# Binding a helix-turn-helix protein from Taibaiella chishuiensis

The site on this helix-turn-helix protein from Taibaiella chishuiensis posed a problem of mixed chemistry. A long helix displayed hydrophobic side chains among charged ones, while nearby loops exposed polar backbone groups. A binder had to cover the oily surface without leaving buried polar groups unpaired.

Target sequence: MDITYIREKIKLLRRTKGITQKEMGSRLYMDERSYAKIERGEKKSIDILLLTSIADKLNVDLETLLGKENTAAATQAANTTTTTTGNTDIHSLIEAHQALREEIQQLKDEIKTMISSHQEALRILRHSE

Starting minibinder, 89 residues: SELKKLKKKFAKAFGKNAEVYERNGALVVKVDIDNVDVYLIEPKDGLELKAIDKDDVDDIDKIRRATYKFVYLIKKMMKKDIEEEKKNQ

Modelled complex:
């Protein structure tokens, strides 16, 4: 995974869509400075979950951020039946994060339930004399 | 929103590791747990949870542990809040 390419692709797509770094940070619920660090390339890696969030807010596929050649190869491979085994490429990394993404969604639902239950418990307590 | 009513309690429970703010019409609770930023976001409709590893290593287990710890600490905070409400009756 070429981090420099990914960062430059993000910057290009954001600027092409007329989105400032401040607005992009706002869409990601972070401050402008935190977002600017992602684009500046001060770190050698970007979390794949963060890349997914960025792709979503730019309204592009994650594969678009990861590279044109990988996207073209994936399109050609879709026209042929392929069994993927033990390969440490970008697609394997995405699949490895699928389970984590699902767990985070489940935890989000649990928090939503906890907030609702908490509100109800307080309501009941406040109505007792 | 109910998350807004918990704003001060999040700040108290998580201390300097927490930031609570409003952005893009959503209330955001951001907590640093083991160098993972865990975001709980309440937009107009719904709820969103995400976690971003601040280190240069994409560590799934670290992200998972931080997110579970965040949920556990919320449960603890809410339990304490209910106990305090009972004492004030």
């Amino acid at each position: 995974m070429d981090i420099t390419y990914i960062r430059e692709k993000i910057k290009l797509l954001r600027r092409t869509k007329g989105i400032t770094q401040k607005e992009m940070g706002s869409r990601l619920y972070m401050d402008e400075r935190s977002y600017a660090k992602i684009e500046r390339g001060e770190k050698k890696s970007i979390d794949i979950l963060l890349l997914t969030s960025i792709a979503d807010k730019l309204n592009v596929d994650l594969e678009t951020l990861l590279g044109k050649e990988n996207t073209a190869a994936a399109t050609q491979a879709a026209n042929t039946t392929t069994t993927t085994t033990g390969n440490t490429d970008i697609h394997s990394l995405i699949e490895a994060h699928q389970a984590l993404r699902e767990e985070i969604q489940q935890l989000k639902d649990e928090i939503k339930t906890m907030i609702s239950s908490h509100q109800e418990a307080l309501r009941i307590l406040r109505h007792s004399e | 929103s109910e998350l807004k009513k918990l704003k001060k309690k999040f700040a108290k429970a998580f201390g300097k590791n927490a930031e609570v703010y409003e952005r893009n019409g959503a209330l955001v609770v951001k907590v640093d747990i083991d160098n993972v930023d865990v975001y709980l976001i309440e937009p107009k409709d719904g709820l969103e949870l995400k976690a971003i590893d601040k280190d240069d290593v994409d560590d799934i287990d670290k992200i998972r542990r931080a997110t579970y710890k965040f949920v556990y600490l919320i449960k603890k905070m809410m339990k304490k809040d209910i106990e305090e409400e009972k004492k004030n009756q």

All structures and binding effects described here were computed, and none was measured in a laboratory.

The binder's second helix lay along the long target helix, while its strands and loops reached toward target Y29 and D47. Each mutant was compared with the parent sequence, meaning the best design at that point. Residues belong to the binder unless labelled as the target's.

## The strands, loops and neighbouring helix

The mutant L49Y with Q89S was predicted to bind far more weakly. On the fourth strand, L49 had nestled among target I104, L107, K108 and I111, whereas tyrosine reached only I104. Position 89 merely grazed target L125 before and after. A poor fit of the larger, more polar ring was therefore the likelier cause.

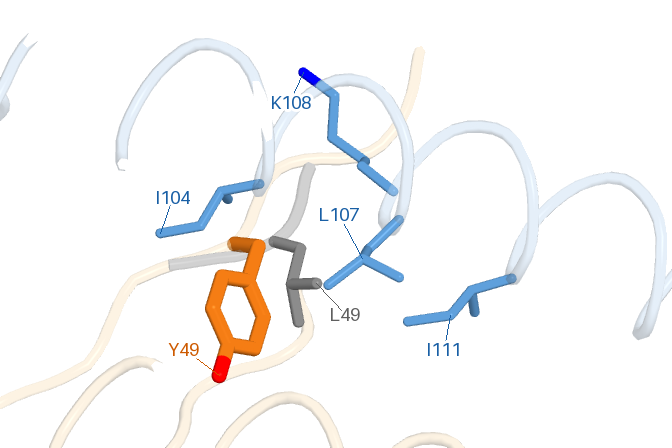
L49Y is shown beside target I104, L107, K108 and I111, with the old side chain gray, the new one orange and target residues blue. In every panel, a dashed line is a polar contact in that particular model; only those that persist from model to model count as bonds in the text.

Together, L47I and D58N were predicted to be harmless, but were not kept. Isoleucine preserved the loop's contacts with target K108, I111 and K112. Asparagine removed a negative charge near target D47, kept a hydrogen bond to target H97 and added one to the backbone of target I48. This seemingly favorable chemistry brought no evident gain.

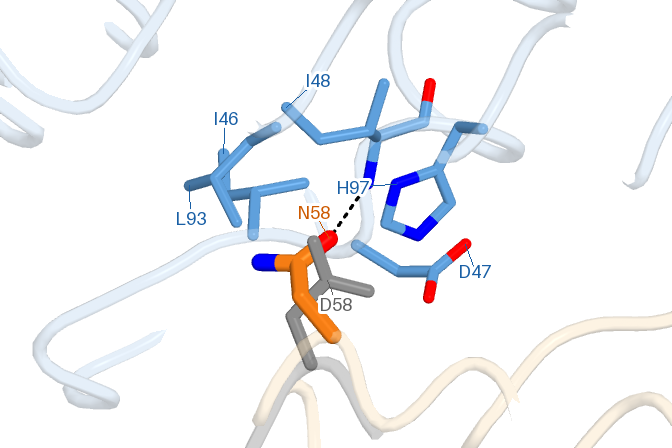
D58N is shown with target I46, D47, I48, L93 and H97.

Combining R23I with F70P was predicted to diminish binding sharply. On the first strand, R23 had lain against target S26, Y29, M30 and D31, hydrogen-bonding to the M30 backbone, while F70 had touched target I111. The mutant could not be placed reliably. Proline may have disrupted the second helix, and an isoleucine side chain cannot form arginine's hydrogen bond.

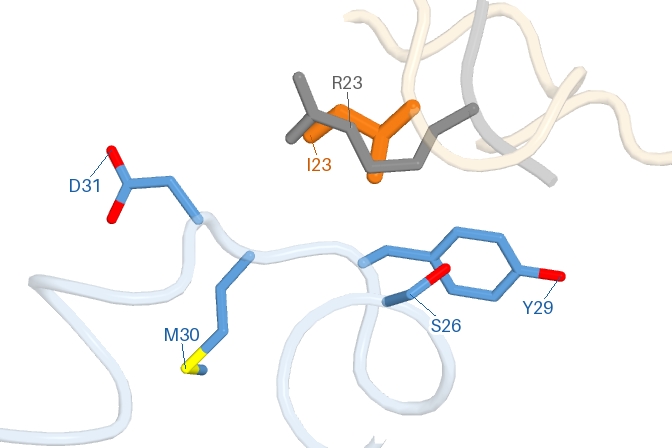
R23I is shown with target S26, Y29, M30 and D31.

I63T and K75R, both in the second helix, left predicted binding about the same, and the parent sequence stayed. Threonine still touched target L100, and arginine reproduced lysine's salt bridge to target E110 and contact with target M114.

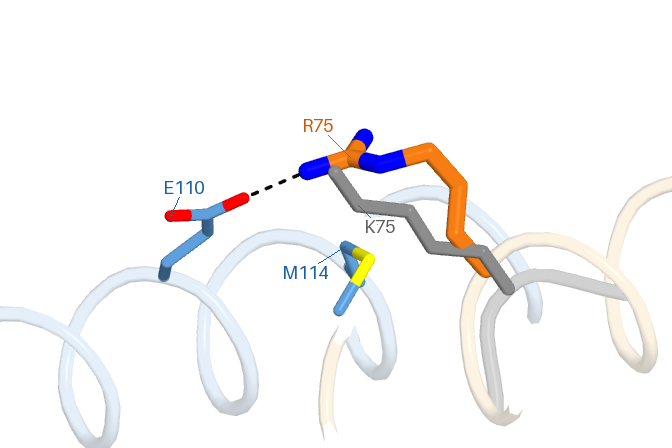
K75R is shown with target E110 and M114.

## The long helix and its flanks

The mutant M78L with I82L was predicted to bind more tightly and became the parent sequence. Late in the second helix, L78 kept methionine's contacts with target M114, I115 and H118 and added a backbone hydrogen bond to H118. L82 touched only target A121, where isoleucine had also reached H118, L122 and L125. Elsewhere, Q89 settled against target L125 and K75 lost its salt bridge. These contacts did not readily explain the gain, although leucine's strong preference for helices may have contributed.

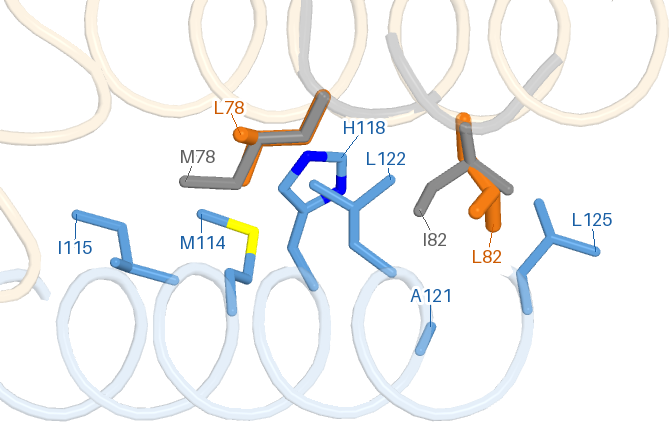
M78L and I82L are shown with target M114, I115, H118, A121, L122 and L125.

K50F, F70A, K75R and Q89G were jointly predicted to be very harmful. Phenylalanine lost the hydrogen bond from strand residue K50 to the backbone of target L28, alanine no longer reached target I111, and glycine released target L125. I74 also lost touch with target I111. Arginine restored the salt bridge to target E110, but apparently could not offset these losses.

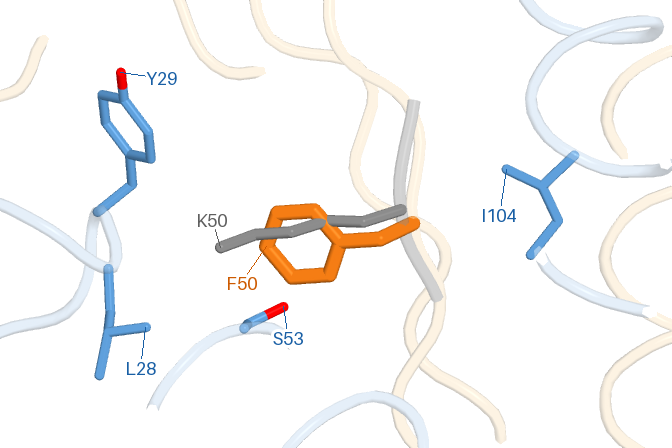
K50F is shown with target L28, Y29, S53 and I104.

Weaker binding was predicted for D53N with R64K. In the helix, lysine maintained the salt bridge to target E103, while strand position 53 lost only a glancing contact with target D47. Such small changes left the decline largely unexplained.

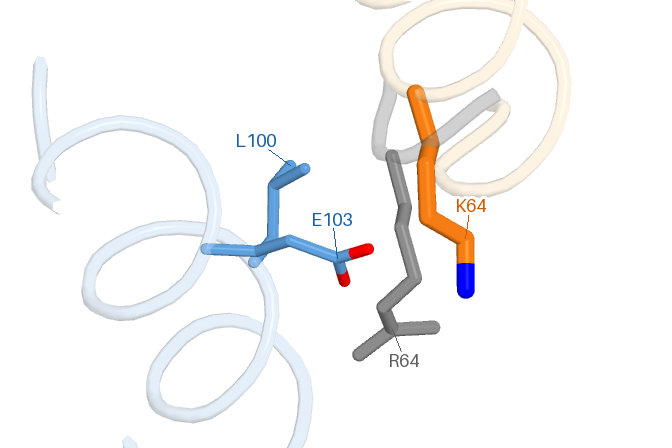
R64K is shown with target L100 and E103.

The mutant carrying L6D, L47S, R64K and D81V was predicted to bind much more weakly. In the parent sequence, L6 on the first helix had touched target I115, L47 had leaned on target K108 and K112, and D81 had hydrogen-bonded to target H118. No trustworthy complex emerged. Making both leucines polar and removing that hydrogen bond plausibly mattered more than the charge-preserving change at position 64.

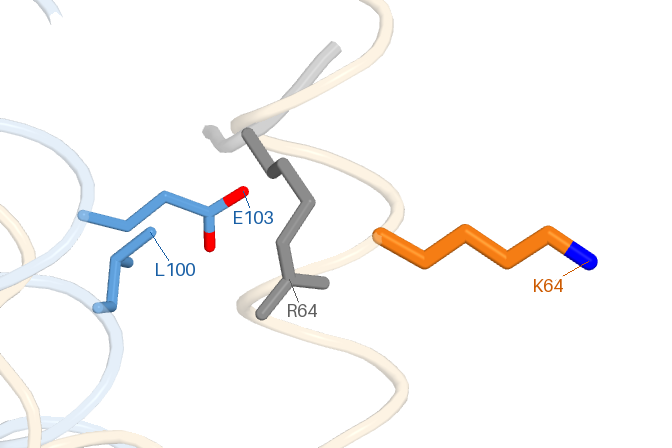
R64K is shown near target L100 and E103, with the mutant laid onto the parent sequence's pose.

L6V, Y21F, L49F and V71D together were predicted to diminish binding greatly, and the binder's placement became uncertain. V71 had rested on target L107 and I111, where burying a carboxylate would probably be costly. Y21F removed the hydroxyl available to bond with the backbone of target Y29, while L6V and L49F reshaped hydrophobic contacts around target I115 and I111. No single cause was isolated.

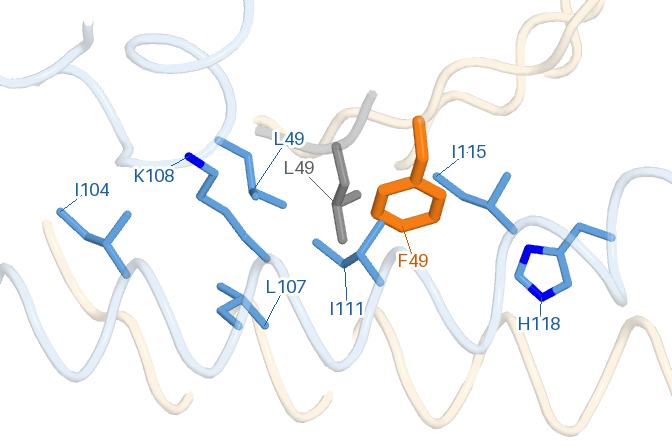
Binder mutation L49F is shown with target residues including I104, L107, K108 and I111.

The combination L6H, I60M, R64Q and Q89R was predicted to be harmful. Methionine retained the contacts with target A96, H97 and L100, and R89 still met target L125. Glutamine replaced the salt bridge to target E103 with a hydrogen bond, and histidine only brushed target I115, where leucine had packed. Losing that hydrophobic support was one possible cause.

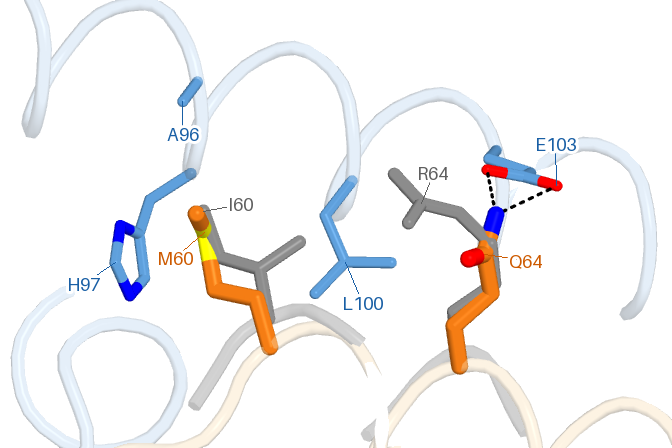
I60M and R64Q are shown with target A96, H97, L100 and E103.

Predicted binding fell steeply with K30L, R64Y, L78I and E85Y. No dependable arrangement was found, but the tyrosines removed charges that had paired with target E103 and R126. Beta-branched isoleucine may also have suited the helix less well beside target M114, I115 and H118. K30, on the second strand, had made no lasting target contact.

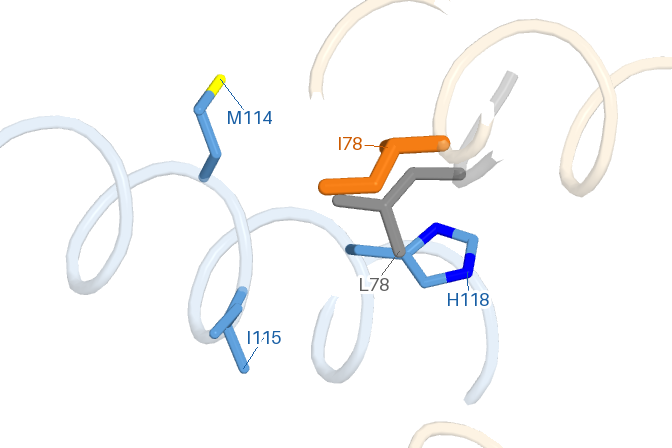
L78I is shown with target M114, I115 and H118.

## The loop before the second helix and its neighbours

K50R, D56G, D58N and I63T were together predicted to boost binding, and all were carried forward. R50 kept the hydrogen bond to the backbone of target L28. G56 made a backbone hydrogen bond to target S45, which aspartate had only skimmed. N58 bonded to the backbones of target I46 and I48 and extended its packing from target H97 to D47, I48 and L93. T63 kept target L100 but lost target L49.

Shedding negative charge near target D47, along with glycine's flexibility, may have let the loop settle closer. Since D58N and I63T had each appeared in neutral mutants, any benefit from them seemed to depend on context.

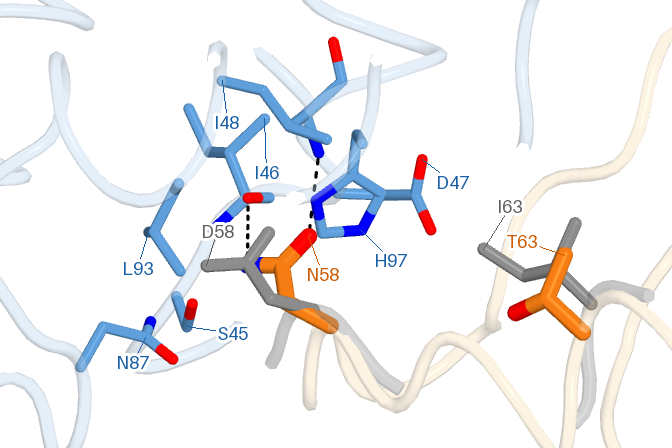
D58N and I63T are shown with target residues including S45, I46, D47, I48, L93 and H97.

I60V with K79E made little predicted difference and was not retained. The smaller valine still reached target A96, H97 and L100 from the start of the helix, and position 79 had no steady partner on the target with either charge.

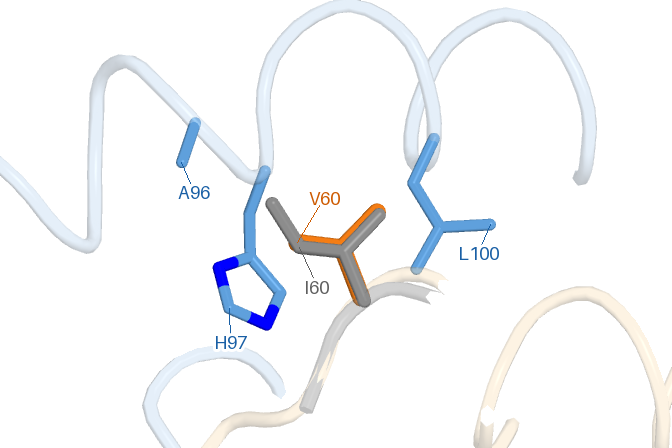
I60V is shown with target A96, H97 and L100.

The pair R23K and R64Q was predicted to be harmless, leaving the parent sequence in place. Lysine kept target S26 and Y29 but gave up M30 and D31. Glutamine again hydrogen-bonded to target E103, suggesting that the salt bridge was dispensable in this background.

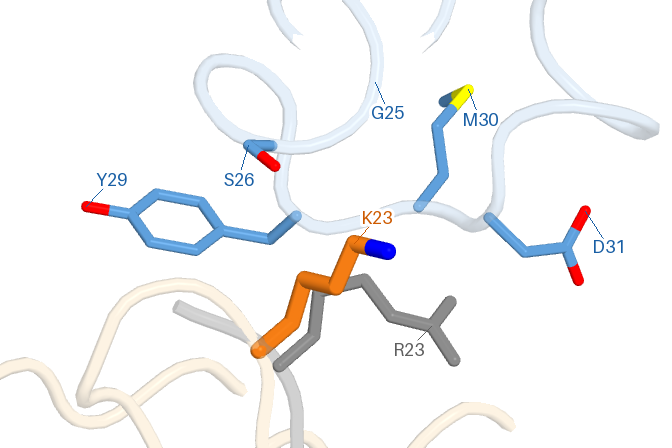
R23K is shown with target G25, S26, Y29, M30 and D31.

With D53N, N58D, M77R and K86L, the binder was predicted to bind more weakly. Aspartate at position 58 lost the bonds to the backbones of target I46 and I48, plausibly because it lacks asparagine's amide donor. N53 kept its backbone bond to target D47, L86 still touched target L125, and position 77 remained without a steady contact. Blame could not rest on N58D alone, as D53N had also appeared in an earlier mutant with weaker predicted binding.

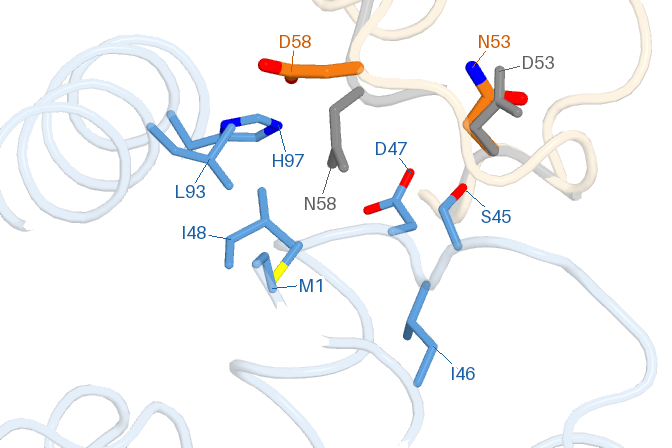
N58D and D53N are shown with target residues including I46, D47, I48, L93 and H97.

L49D with L82M was predicted to be severely harmful. L49 had sat among target I104, L107, K108 and I111, and L82 against target A121. The mutant gave no reliable binding geometry, but a charge in that largely hydrophobic patch seemed the more probable cause.

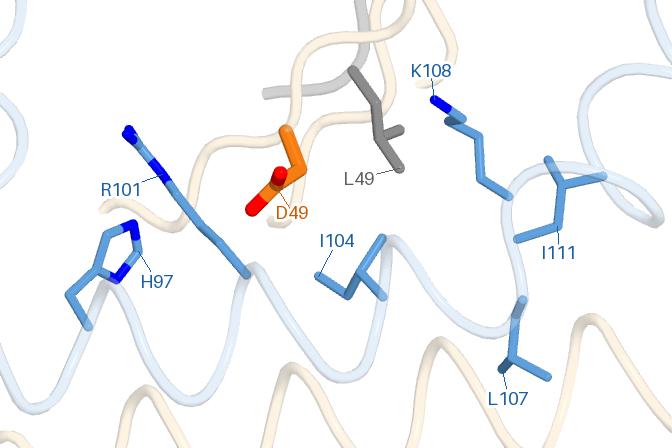
L49D is shown with target residues including I104, L107, K108 and I111.

## The whole interface

The best design carried K50R, D56G, D58N, I63T, M78L and I82L, and was predicted to bind far more tightly than the starting minibinder.

Final sequence: SELKKLKKKFAKAFGKNAEVYERNGALVVKVDIDNVDVYLIEPKDGLELRAIDKDGVNDIDKTRRATYKFVYLIKKMLKKDLEEEKKNQ

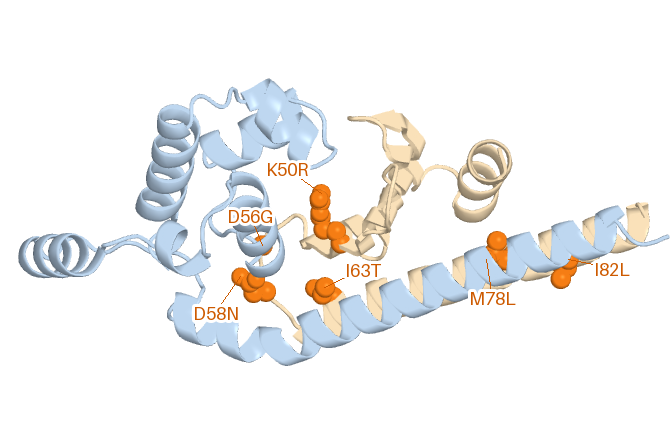
The final complex is shown with the target pale blue, the binder pale orange and side chains that differ from the start as orange spheres.

The predictions favored a hydrophobic surface along the target helix: L49, F70 and V71 around target L107 and I111, an aliphatic residue at 60 against target L100, and leucines at 78 and 82 toward target M114 through A121. Near target S45 to I48, they favored a neutral loop with G56 and N58 bonding to the target, accompanied by R50 at the backbone of target L28. At the edges, E85 paired with target R126, while arginine or glutamine at 64 could serve target E103.

The predictions argued against aromatic or charged residues at 49, proline or alanine at 70, aspartate at 71, polar replacements for L6, and asparagine at 53. Because every mutant combined mutations, these preferences for single positions remained inferences.